Redesigning a 94-Residue Minibinder Against a Bacterial GIY-YIG Domain-Containing Protein

The target is a GIY-YIG domain-containing protein from Bacteria; the sequence used here may be one domain of it.

Target sequence: MISVKNIYLLPKVSGVYKVIDGQGTIIYVGQSKNIYRRWNNGHHILPKIIRECGDNTLIDWVEVPEWLLNRVENMTVSFYQPKFNRKTPPVV

Starting binder sequence: NKKKRKLSKEIRKEVEKIIDKKLEKLYKKSPKKFFSDKELIKAMNDILIEVKKLEKKYKLSKKEKEQVEDLLAMFYAKFAWGKLKKLRKEEKKQ

This is the structural model for those sequences.
Amino acid sequence: MISVKNIYLLPKVSGVYKVIDGQGTIIYVGQSKNIYRRWNNGHHILPKIIRECGDNTLIDWVEVPEWLLNRVENMTVSFYQPKFNRKTPPVV
Amino acid sequence: NKKKRKLSKEIRKEVEKIIDKKLEKLYKKSPKKFFSDKELIKAMNDILIEVKKLEKKYKLSKKEKEQVEDLLAMFYAKFAWGKLKKLRKEEKKQ
Repeated sequence: MISVKNIYLLPKVSGVYKVIDGQGTIIYVGQSKNIYRRWNNGHHILPKIIRECGDNTLIDWVEVPEWLLNRVENMTVSFYQPKFNRKTPPVV
Repeated sequence: NKKKRKLSKEIRKEVEKIIDKKLEKLYKKSPKKFFSDKELIKAMNDILIEVKKLEKKYKLSKKEKEQVEDLLAMFYAKFAWGKLKKLRKEEKKQ
């Protein structure tokens, strides 16, 4: 578990991550084949997290094999119902 | 409907047996009951091999294969997040 200020400490692994606010609420869930790369290349949720939740926001993760990524992410989203996951991505 | 549910329940039990056998072997090799993420991932890959044999044996449809993979993902999510939750709880106690 790390602060969003320390995303350079995230591992270069395939996995599912959850973003946790200062009250311990799971506010965002995502997945990547490389968590380090995902967060250190301008993750789209970072500005919203910092604006709405501040520096007390944490990231935790579990390593997940690539063939399970989508399903484990979907189940984690379904279980926590995180408020920042409610939207379909914009059309290009 | 009830025939489809009975078949899915039977397949679910077969998948659960595969998972349980693999975990039993893993616990025998690591009696301290603490697995690395890499060991768990290797075990899940081995389980997938056995599950693929089961899918061929019962000639599962695309939908049935998806249901089996959902079961594997549910098991993995519960185990992985549950292990992490225990770790964080112990860190708070110091």

The structures and binding effects described here all come from computation; none was measured in an experiment.

1. The first variant carried two edits on the binder's helix 3, aspartate 70 to glutamine and leucine 72 to tryptophan. It was strongly disfavored by the calculation, so the starting design remained the running best. In that design, Asp70 formed a salt bridge with the target's Arg71, and Leu72 packed against the target's Trp67. The variant could not be placed on the target with confidence, so its new contacts cannot be read. Glutamine is neutral and cannot keep a salt bridge, which may have contributed, but the two edits were not separated.

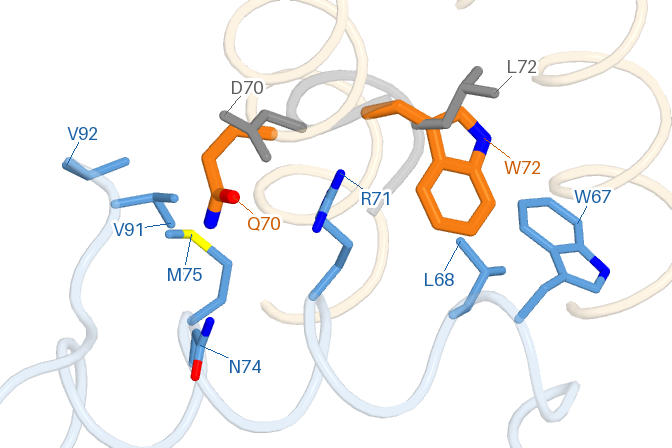
Close-up of aspartate 70 to glutamine and leucine 72 to tryptophan, with old side chains in gray, new ones in orange and target residues, including Trp67, Arg71 and Met75, in blue. Here and below, any dashes link polar atoms that lie close in one sampled model; the text goes by what most predictions agree on, which may be fewer bonds.

2. The next variant changed glutamate 66 to aspartate and aspartate 70 to glutamate, both on helix 3. Predicted binding was stronger, and both edits were carried forward. Glu66 had made only slight contact with the target's Arg71, whereas Asp66 formed a salt bridge with it. Glu70 gave up the salt bridge that Asp70 had made to Arg71 and rested against the target's Met75 instead. Nearby, the unedited Ala77 gained contact with the target's Val72. The acidic partner for Arg71 had in effect moved from position 70 to 66, and the extra contacts around it probably account for the gain.

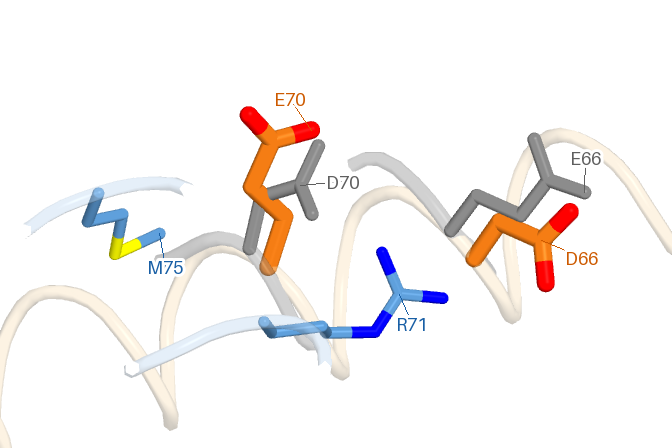
Close-up of aspartate 70 to glutamate and glutamate 66 to aspartate, with the target's Arg71 and Met75.

3. Four edits came together here: glutamate 70 to arginine, alanine 77 to glycine and alanine 80 to glycine on helix 3, and arginine 88 to glutamine on helix 4. The combination was predicted to be very harmful, and the running best stood. Before the edits, Glu70 touched the target's Met75, Ala77 its Val72 and Ala80 its Val62, while Arg88 packed on Met1 and formed a salt bridge with Asp60. No reliable placement emerged for the variant. One likely factor is charge: arginine at 70 faces a target surface that already presents Arg71, and glutamine at 88 cannot pair ionically with Asp60.

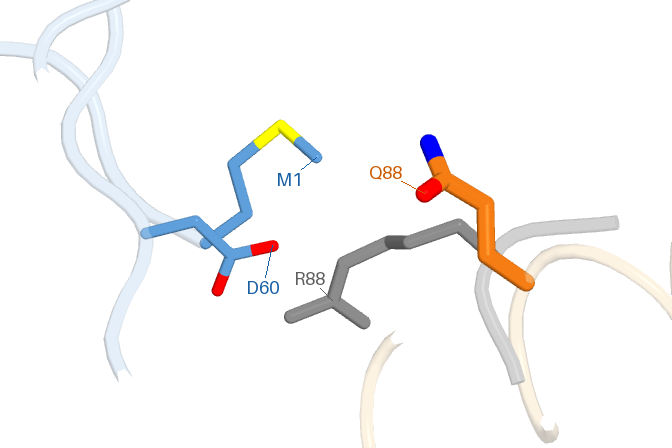
Close-up of arginine 88 to glutamine, with the variant laid onto the earlier design's pose, near the target's Met1 and Asp60.

4. This variant combined isoleucine 41 to valine on helix 2, glutamate 69 to leucine and alanine 73 to glycine on helix 3, and leucine 84 to serine on helix 4. It was superior by the score and became the running best with all four edits. Val41 kept the contacts of Ile41 with the target's Glu63 and Pro65 and added Val64. Leu69 lost a salt bridge with Arg71 but still packed on that residue and now reached Trp67 as well. Gly73 made only light contacts, and Ser84 lost the packing of Leu84 on Asp60 and Val62. Elsewhere, Asp37 gained a hydrogen bond to the backbone of Glu63. A nonpolar side chain beside Trp67 is a plausible source of benefit, though no single edit can be credited.

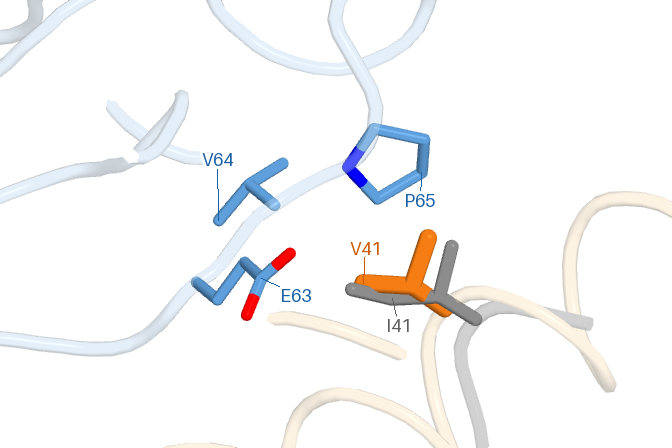
Close-up of isoleucine 41 to valine, with the target's Glu63, Val64 and Pro65.

5. The edits were aspartate 37 to methionine on helix 2, tyrosine 76 to phenylalanine and tryptophan 81 to phenylalanine on helix 3, and lysine 89 to tyrosine on helix 4. Predicted binding was much weaker, and none was kept. In the running best, Asp37 and Tyr76 each made a hydrogen bond to the backbone of the target's Glu63. Trp81 packed on a broad patch including Val16, Trp61 and Val62 and made a hydrogen bond to Thr76; Lys89 had no steady contact. The variant's pose was too uncertain to interpret. All three contacting residues lost polar groups able to form those hydrogen bonds, which may be why the set failed.

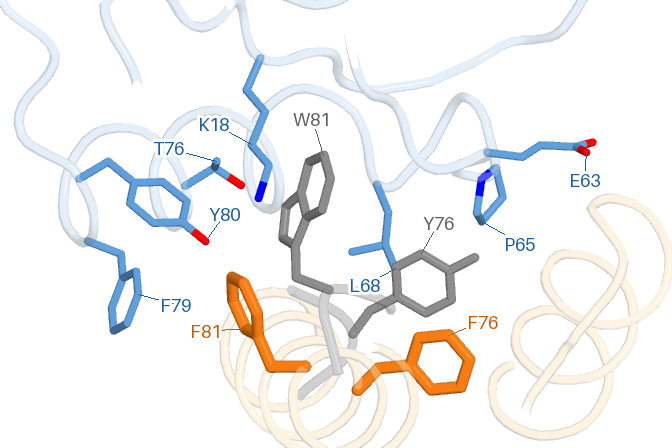
Close-up of tryptophan 81 to phenylalanine and tyrosine 76 to phenylalanine, with the variant laid onto the earlier design's pose, near target residues including Lys18, Glu63, Pro65 and Thr76.

6. Glycine 73 to valine, on helix 3, was paired with glutamate 90 to leucine, on helix 4. The pair was heavily disfavored by the calculation, leaving the running best in place. Val73 packed on the target's Arg71 and Met75, a firmer local contact than Gly73 had offered. Yet Lys38 lost its packing on Glu63, and Tyr76 and Ala77 both lost contact with Val72. Position 90 had no steady target contact before or after. The added bulk at 73 may have cost more around it than it gained.

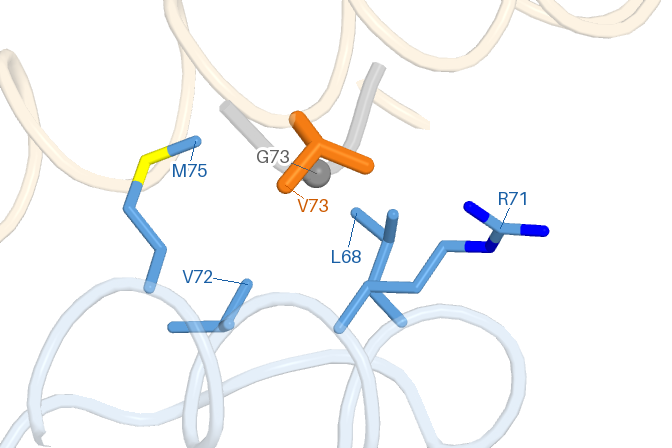
Close-up of glycine 73 to valine, with the target's Leu68, Arg71, Val72 and Met75.

7. Here leucine 48 on helix 2 became glutamine, and leucine 69 on helix 3 became isoleucine. The calculation found essentially no difference, and the running best was retained. Gln48 still packed on the target's Trp67 and added a hydrogen bond to it. Ile69 kept its packing on Arg71 but lost the contact Leu69 had made with Trp67. A polar gain at one position and a nonpolar loss at the other may have roughly cancelled.

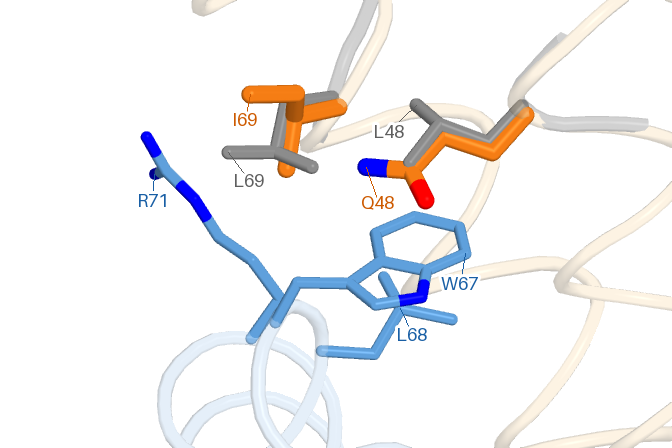
Close-up of leucine 69 to isoleucine and leucine 48 to glutamine, with the target's Trp67, Leu68 and Arg71.

8. This variant changed lysine 38 to asparagine and valine 41 to tyrosine on helix 2, and glutamate 90 to phenylalanine on helix 4. It was far inferior by the score, and the edits were dropped. Lys38 had packed on the target's Glu63 and formed a salt bridge with it; Asn38 made no steady contact. Tyr41 kept only a slight touch on Pro65, where Val41 had packed on Glu63, Val64 and Pro65. Leu40 picked up contacts with Glu63 and Pro65, but Asp37 lost its contacts with Glu63, and Asn45 its hydrogen bond to Trp67. Losing the positive charge opposite Glu63 is a likely part of the cost.

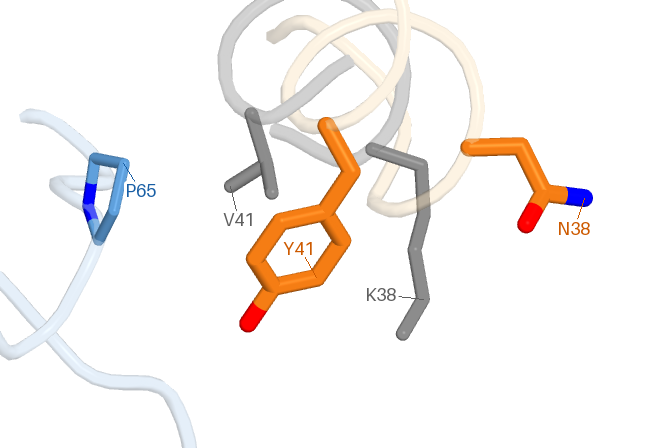
Close-up of valine 41 to tyrosine and lysine 38 to asparagine, with the old binder laid onto the new pose, near the target's Pro65.

9. Aspartate 37 to arginine, on helix 2, came with tyrosine 76 to phenylalanine, on helix 3. The pair was predicted to be very harmful, so the running best did not change. Arg37 formed a salt bridge with the target's Asp60, a hydrogen bond to the backbone of Trp61 and packing on Trp61 and Val62. Phe76 still packed on Val64, Leu68 and Val72, but lost Pro65 and the hydrogen bond to the backbone of Glu63. Lys38 also lost its salt bridge with Glu63, and Met44 its contact with Trp67. The new polar contacts apparently did not repay those losses.

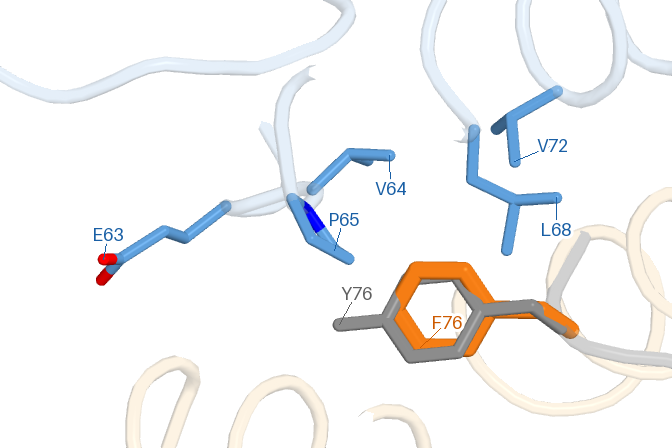
Close-up of tyrosine 76 to phenylalanine, with the target's Glu63, Val64, Pro65, Leu68 and Val72.

10. The edits were lysine 38 to glutamine on helix 2 and tyrosine 76 to lysine on helix 3. Predicted binding was far weaker, and neither edit went forward. Lys38 had paired its charge with the target's Glu63. Tyr76 had combined a hydrogen bond to that residue's backbone with packing on Val64, Pro65, Leu68 and Val72. No trustworthy pose shows what replaced these contacts. Glutamine cannot supply the lost charge, and lysine lacks the aromatic ring that suited the nonpolar surroundings of position 76, so either change could have hurt.

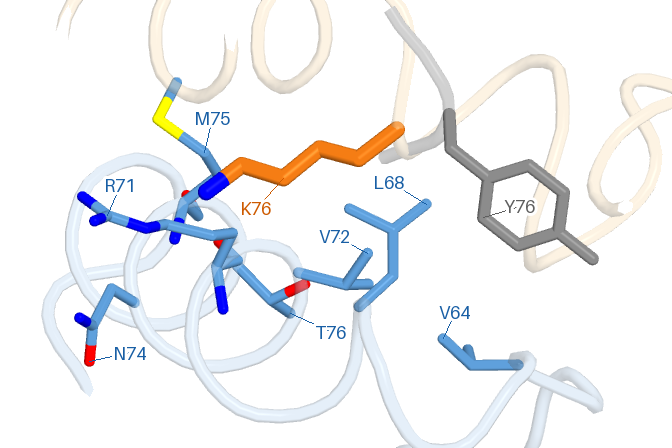
Close-up of tyrosine 76 to lysine, with the variant laid onto the earlier design's pose, near target residues including Val64, Leu68, Val72 and Met75.

11. Lysine 38 to phenylalanine and asparagine 45 to lysine on helix 2 were combined with leucine 87 to phenylalanine and glutamate 90 to arginine on helix 4. The variant was inferior by the score, plainly but not drastically, and the running best held. Phe38 only grazed the target's Glu63 and could not form the salt bridge of Lys38. Lys45 lost the hydrogen bond that Asn45 had made to Trp67. Positions 87 and 90 had no steady target contact in either design. Tyr76 gained packing on Glu63, while Val41 lost Val64. The missing polar contacts on helix 2 offer a reasonable explanation.

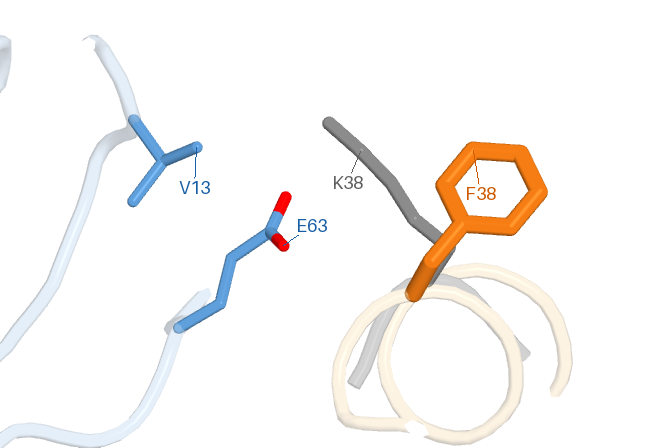
Close-up of lysine 38 to phenylalanine, with the target's Val13 and Glu63.

12. Three edits were made: valine 41 to alanine on helix 2, glycine 73 to serine on helix 3, and glutamate 90 to lysine on helix 4. Together they were strongly disfavored by the calculation and were not retained. Ala41 lost all of Val41's steady contacts with the target's Glu63, Val64 and Pro65. Ser73 packed on Arg71 and Met75, while position 90 again stayed clear of the target. Lys38 lost both its packing and its salt bridge with Glu63. Alanine is probably too small to fill the place of valine at 41.

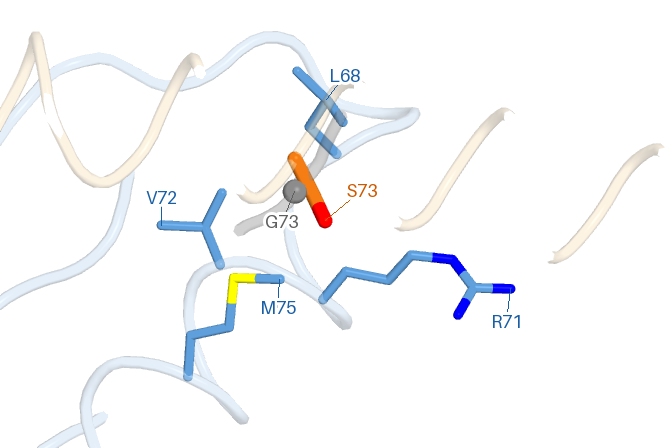
Close-up of glycine 73 to serine, with the target's Leu68, Arg71, Val72 and Met75.

13. This variant brought methionine 44 to alanine on helix 2, and glutamate 70 to aspartate and alanine 77 to phenylalanine on helix 3. It was favored by the calculation and became the running best, with all three edits carried forward. Ala44 still packed on the target's Trp67 despite its smaller size. Asp70, restoring the starting residue, kept the salt bridge to Arg71 that Glu70 had been making by then. Phe77 exchanged Ala77's contact with Val72 for contacts with Thr76 and Phe79, and kept Met75. Its larger aromatic surface probably helped, although the edits were not tested apart.

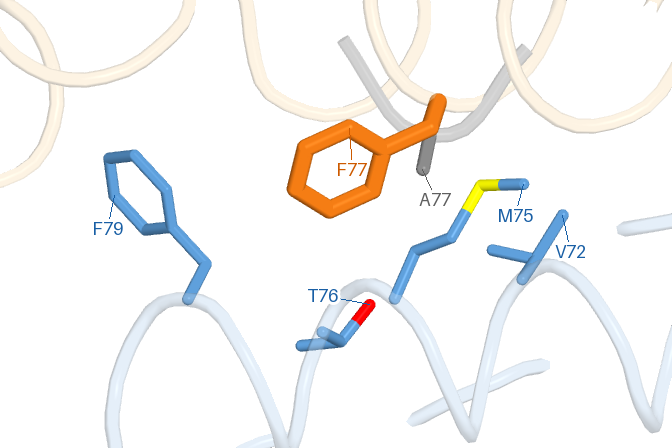
Close-up of alanine 77 to phenylalanine, with the target's Val72, Met75, Thr76 and Phe79.

14. Valine 41 and leucine 48 on helix 2 both became alanine, while on helix 3 leucine 69 became arginine and leucine 72 became histidine. The result was much weaker predicted binding, and the running best was unchanged. Ala41 lost contact with the target's Glu63, although Ala48 still reached Trp67. Arg69 packed on Arg71 but no longer on Trp67; His72 kept Trp67 and added Leu68. Lys38's salt bridge with Glu63 and Ala44's packing on Trp67 also disappeared. Placing a positive side chain against Arg71 is one likely problem.

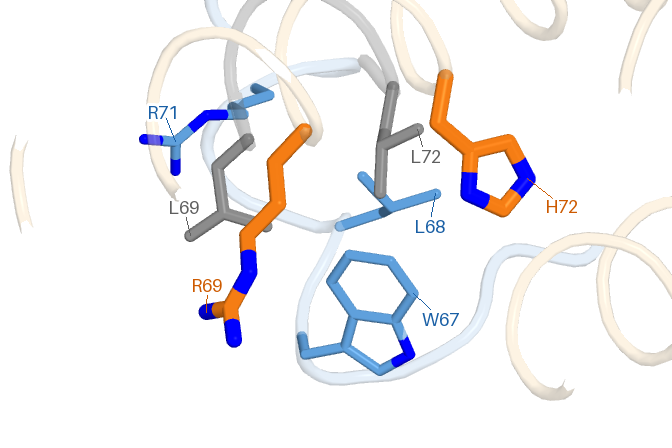
Close-up of leucine 69 to arginine and leucine 72 to histidine, with the target's Trp67, Leu68 and Arg71.

15. The edits were leucine 48 to histidine on helix 2, and leucine 69 to asparagine, leucine 72 to phenylalanine and tyrosine 76 to tryptophan on helix 3. The set was predicted to be very harmful, and none was adopted. His48 and Phe72 still packed on the target's Trp67, but Asn69 lost it. Trp76 preserved the hydrogen bond to the backbone of Glu63 and most of Tyr76's packing. Asp37 lost its own hydrogen bond there, Lys38 its salt bridge, and Ala44 shifted from Trp67 to Pro65. The polar asparagine at 69 may suit Trp67 poorly, but these contacts do not isolate a cause.

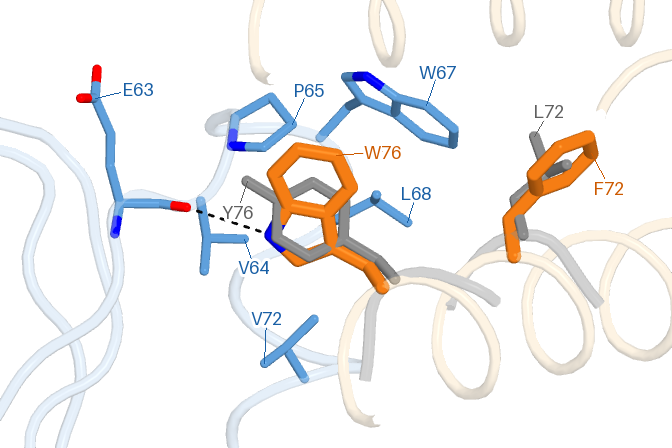
Close-up of tyrosine 76 to tryptophan and leucine 72 to phenylalanine, with target residues including Glu63, Pro65, Trp67 and Val72.

16. The variant joined valine 41 to isoleucine on helix 2, aspartate 70 to glutamine and tyrosine 76 to tryptophan on helix 3, and glutamate 91 to phenylalanine on helix 4. It was far inferior by the score, and the running best was kept. Val41 had packed on the target's Glu63, Asp70 had formed a salt bridge with Arg71, Tyr76 had made its mix of polar and nonpolar contacts, and Glu91 had packed on Tyr80. The variant's placement was too uncertain to show their replacements. Loss of the negative charge at 70 is a plausible contributor, not a proven one.

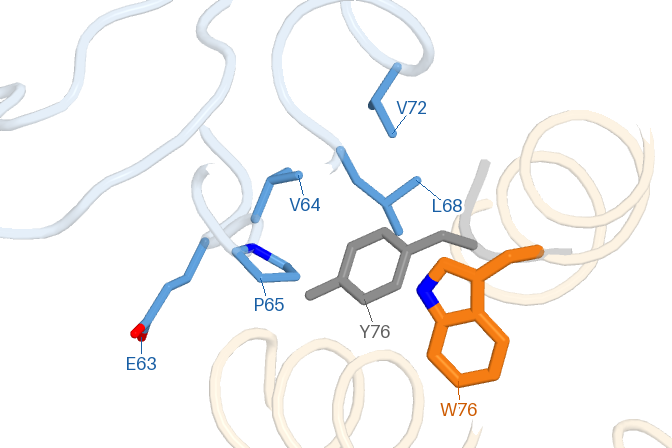
Close-up of tyrosine 76 to tryptophan, with the variant laid onto the earlier design's pose, near the target's Glu63, Val64, Pro65, Leu68 and Val72.

The overall best was the variant with alanine 44, aspartate 70 and phenylalanine 77, built on the edits kept earlier. Its predicted binding was far stronger than that of the starting design, and its modelled interface was confident.

Final binder sequence: NKKKRKLSKEIRKEVEKIIDKKLEKLYKKSPKKFFSDKELVKAANDILIEVKKLEKKYKLSKKEKDQVLDLLGMFYFKFAWGKSKKLRKEEKKQ

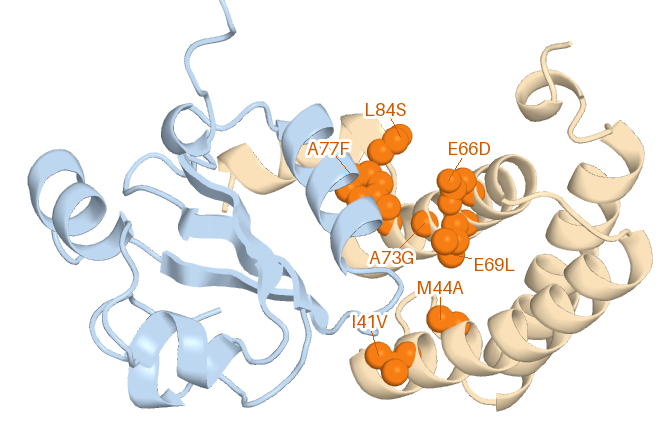
The whole final complex, with the target in pale blue, the binder in pale orange and the side chains that differ from the start shown as orange spheres.

What this target wants, according to the predictions, is a nonpolar core bordered by well-matched charges. Around the target's Trp67, they favor leucine at binder positions 69 and 72, with small alanine tolerated at 44. Isoleucine at 69 and glutamine at 48 together were neutral, so those two sites have some latitude, but arginine or asparagine at 69 appeared only in losing sets. Valine suits position 41, where alanine and tyrosine lost contacts. Phenylalanine at 77 is favored beside Met75, Thr76 and Phe79.

For charge, the predictions favor aspartate at 66 and an acidic residue at 70 facing Arg71, and lysine at 38 facing Glu63. Every replacement of Lys38 accompanied a loss, as did neutral or positive residues at 70. Asp37 and Tyr76 are best kept for their hydrogen bonds to the backbone of Glu63, and Trp81 for its broad packing and its bond to Thr76. Glycine at 73 is preferable to valine or serine in the sets tried. Nearly all these edits came in groups, so the lessons about single positions remain provisional.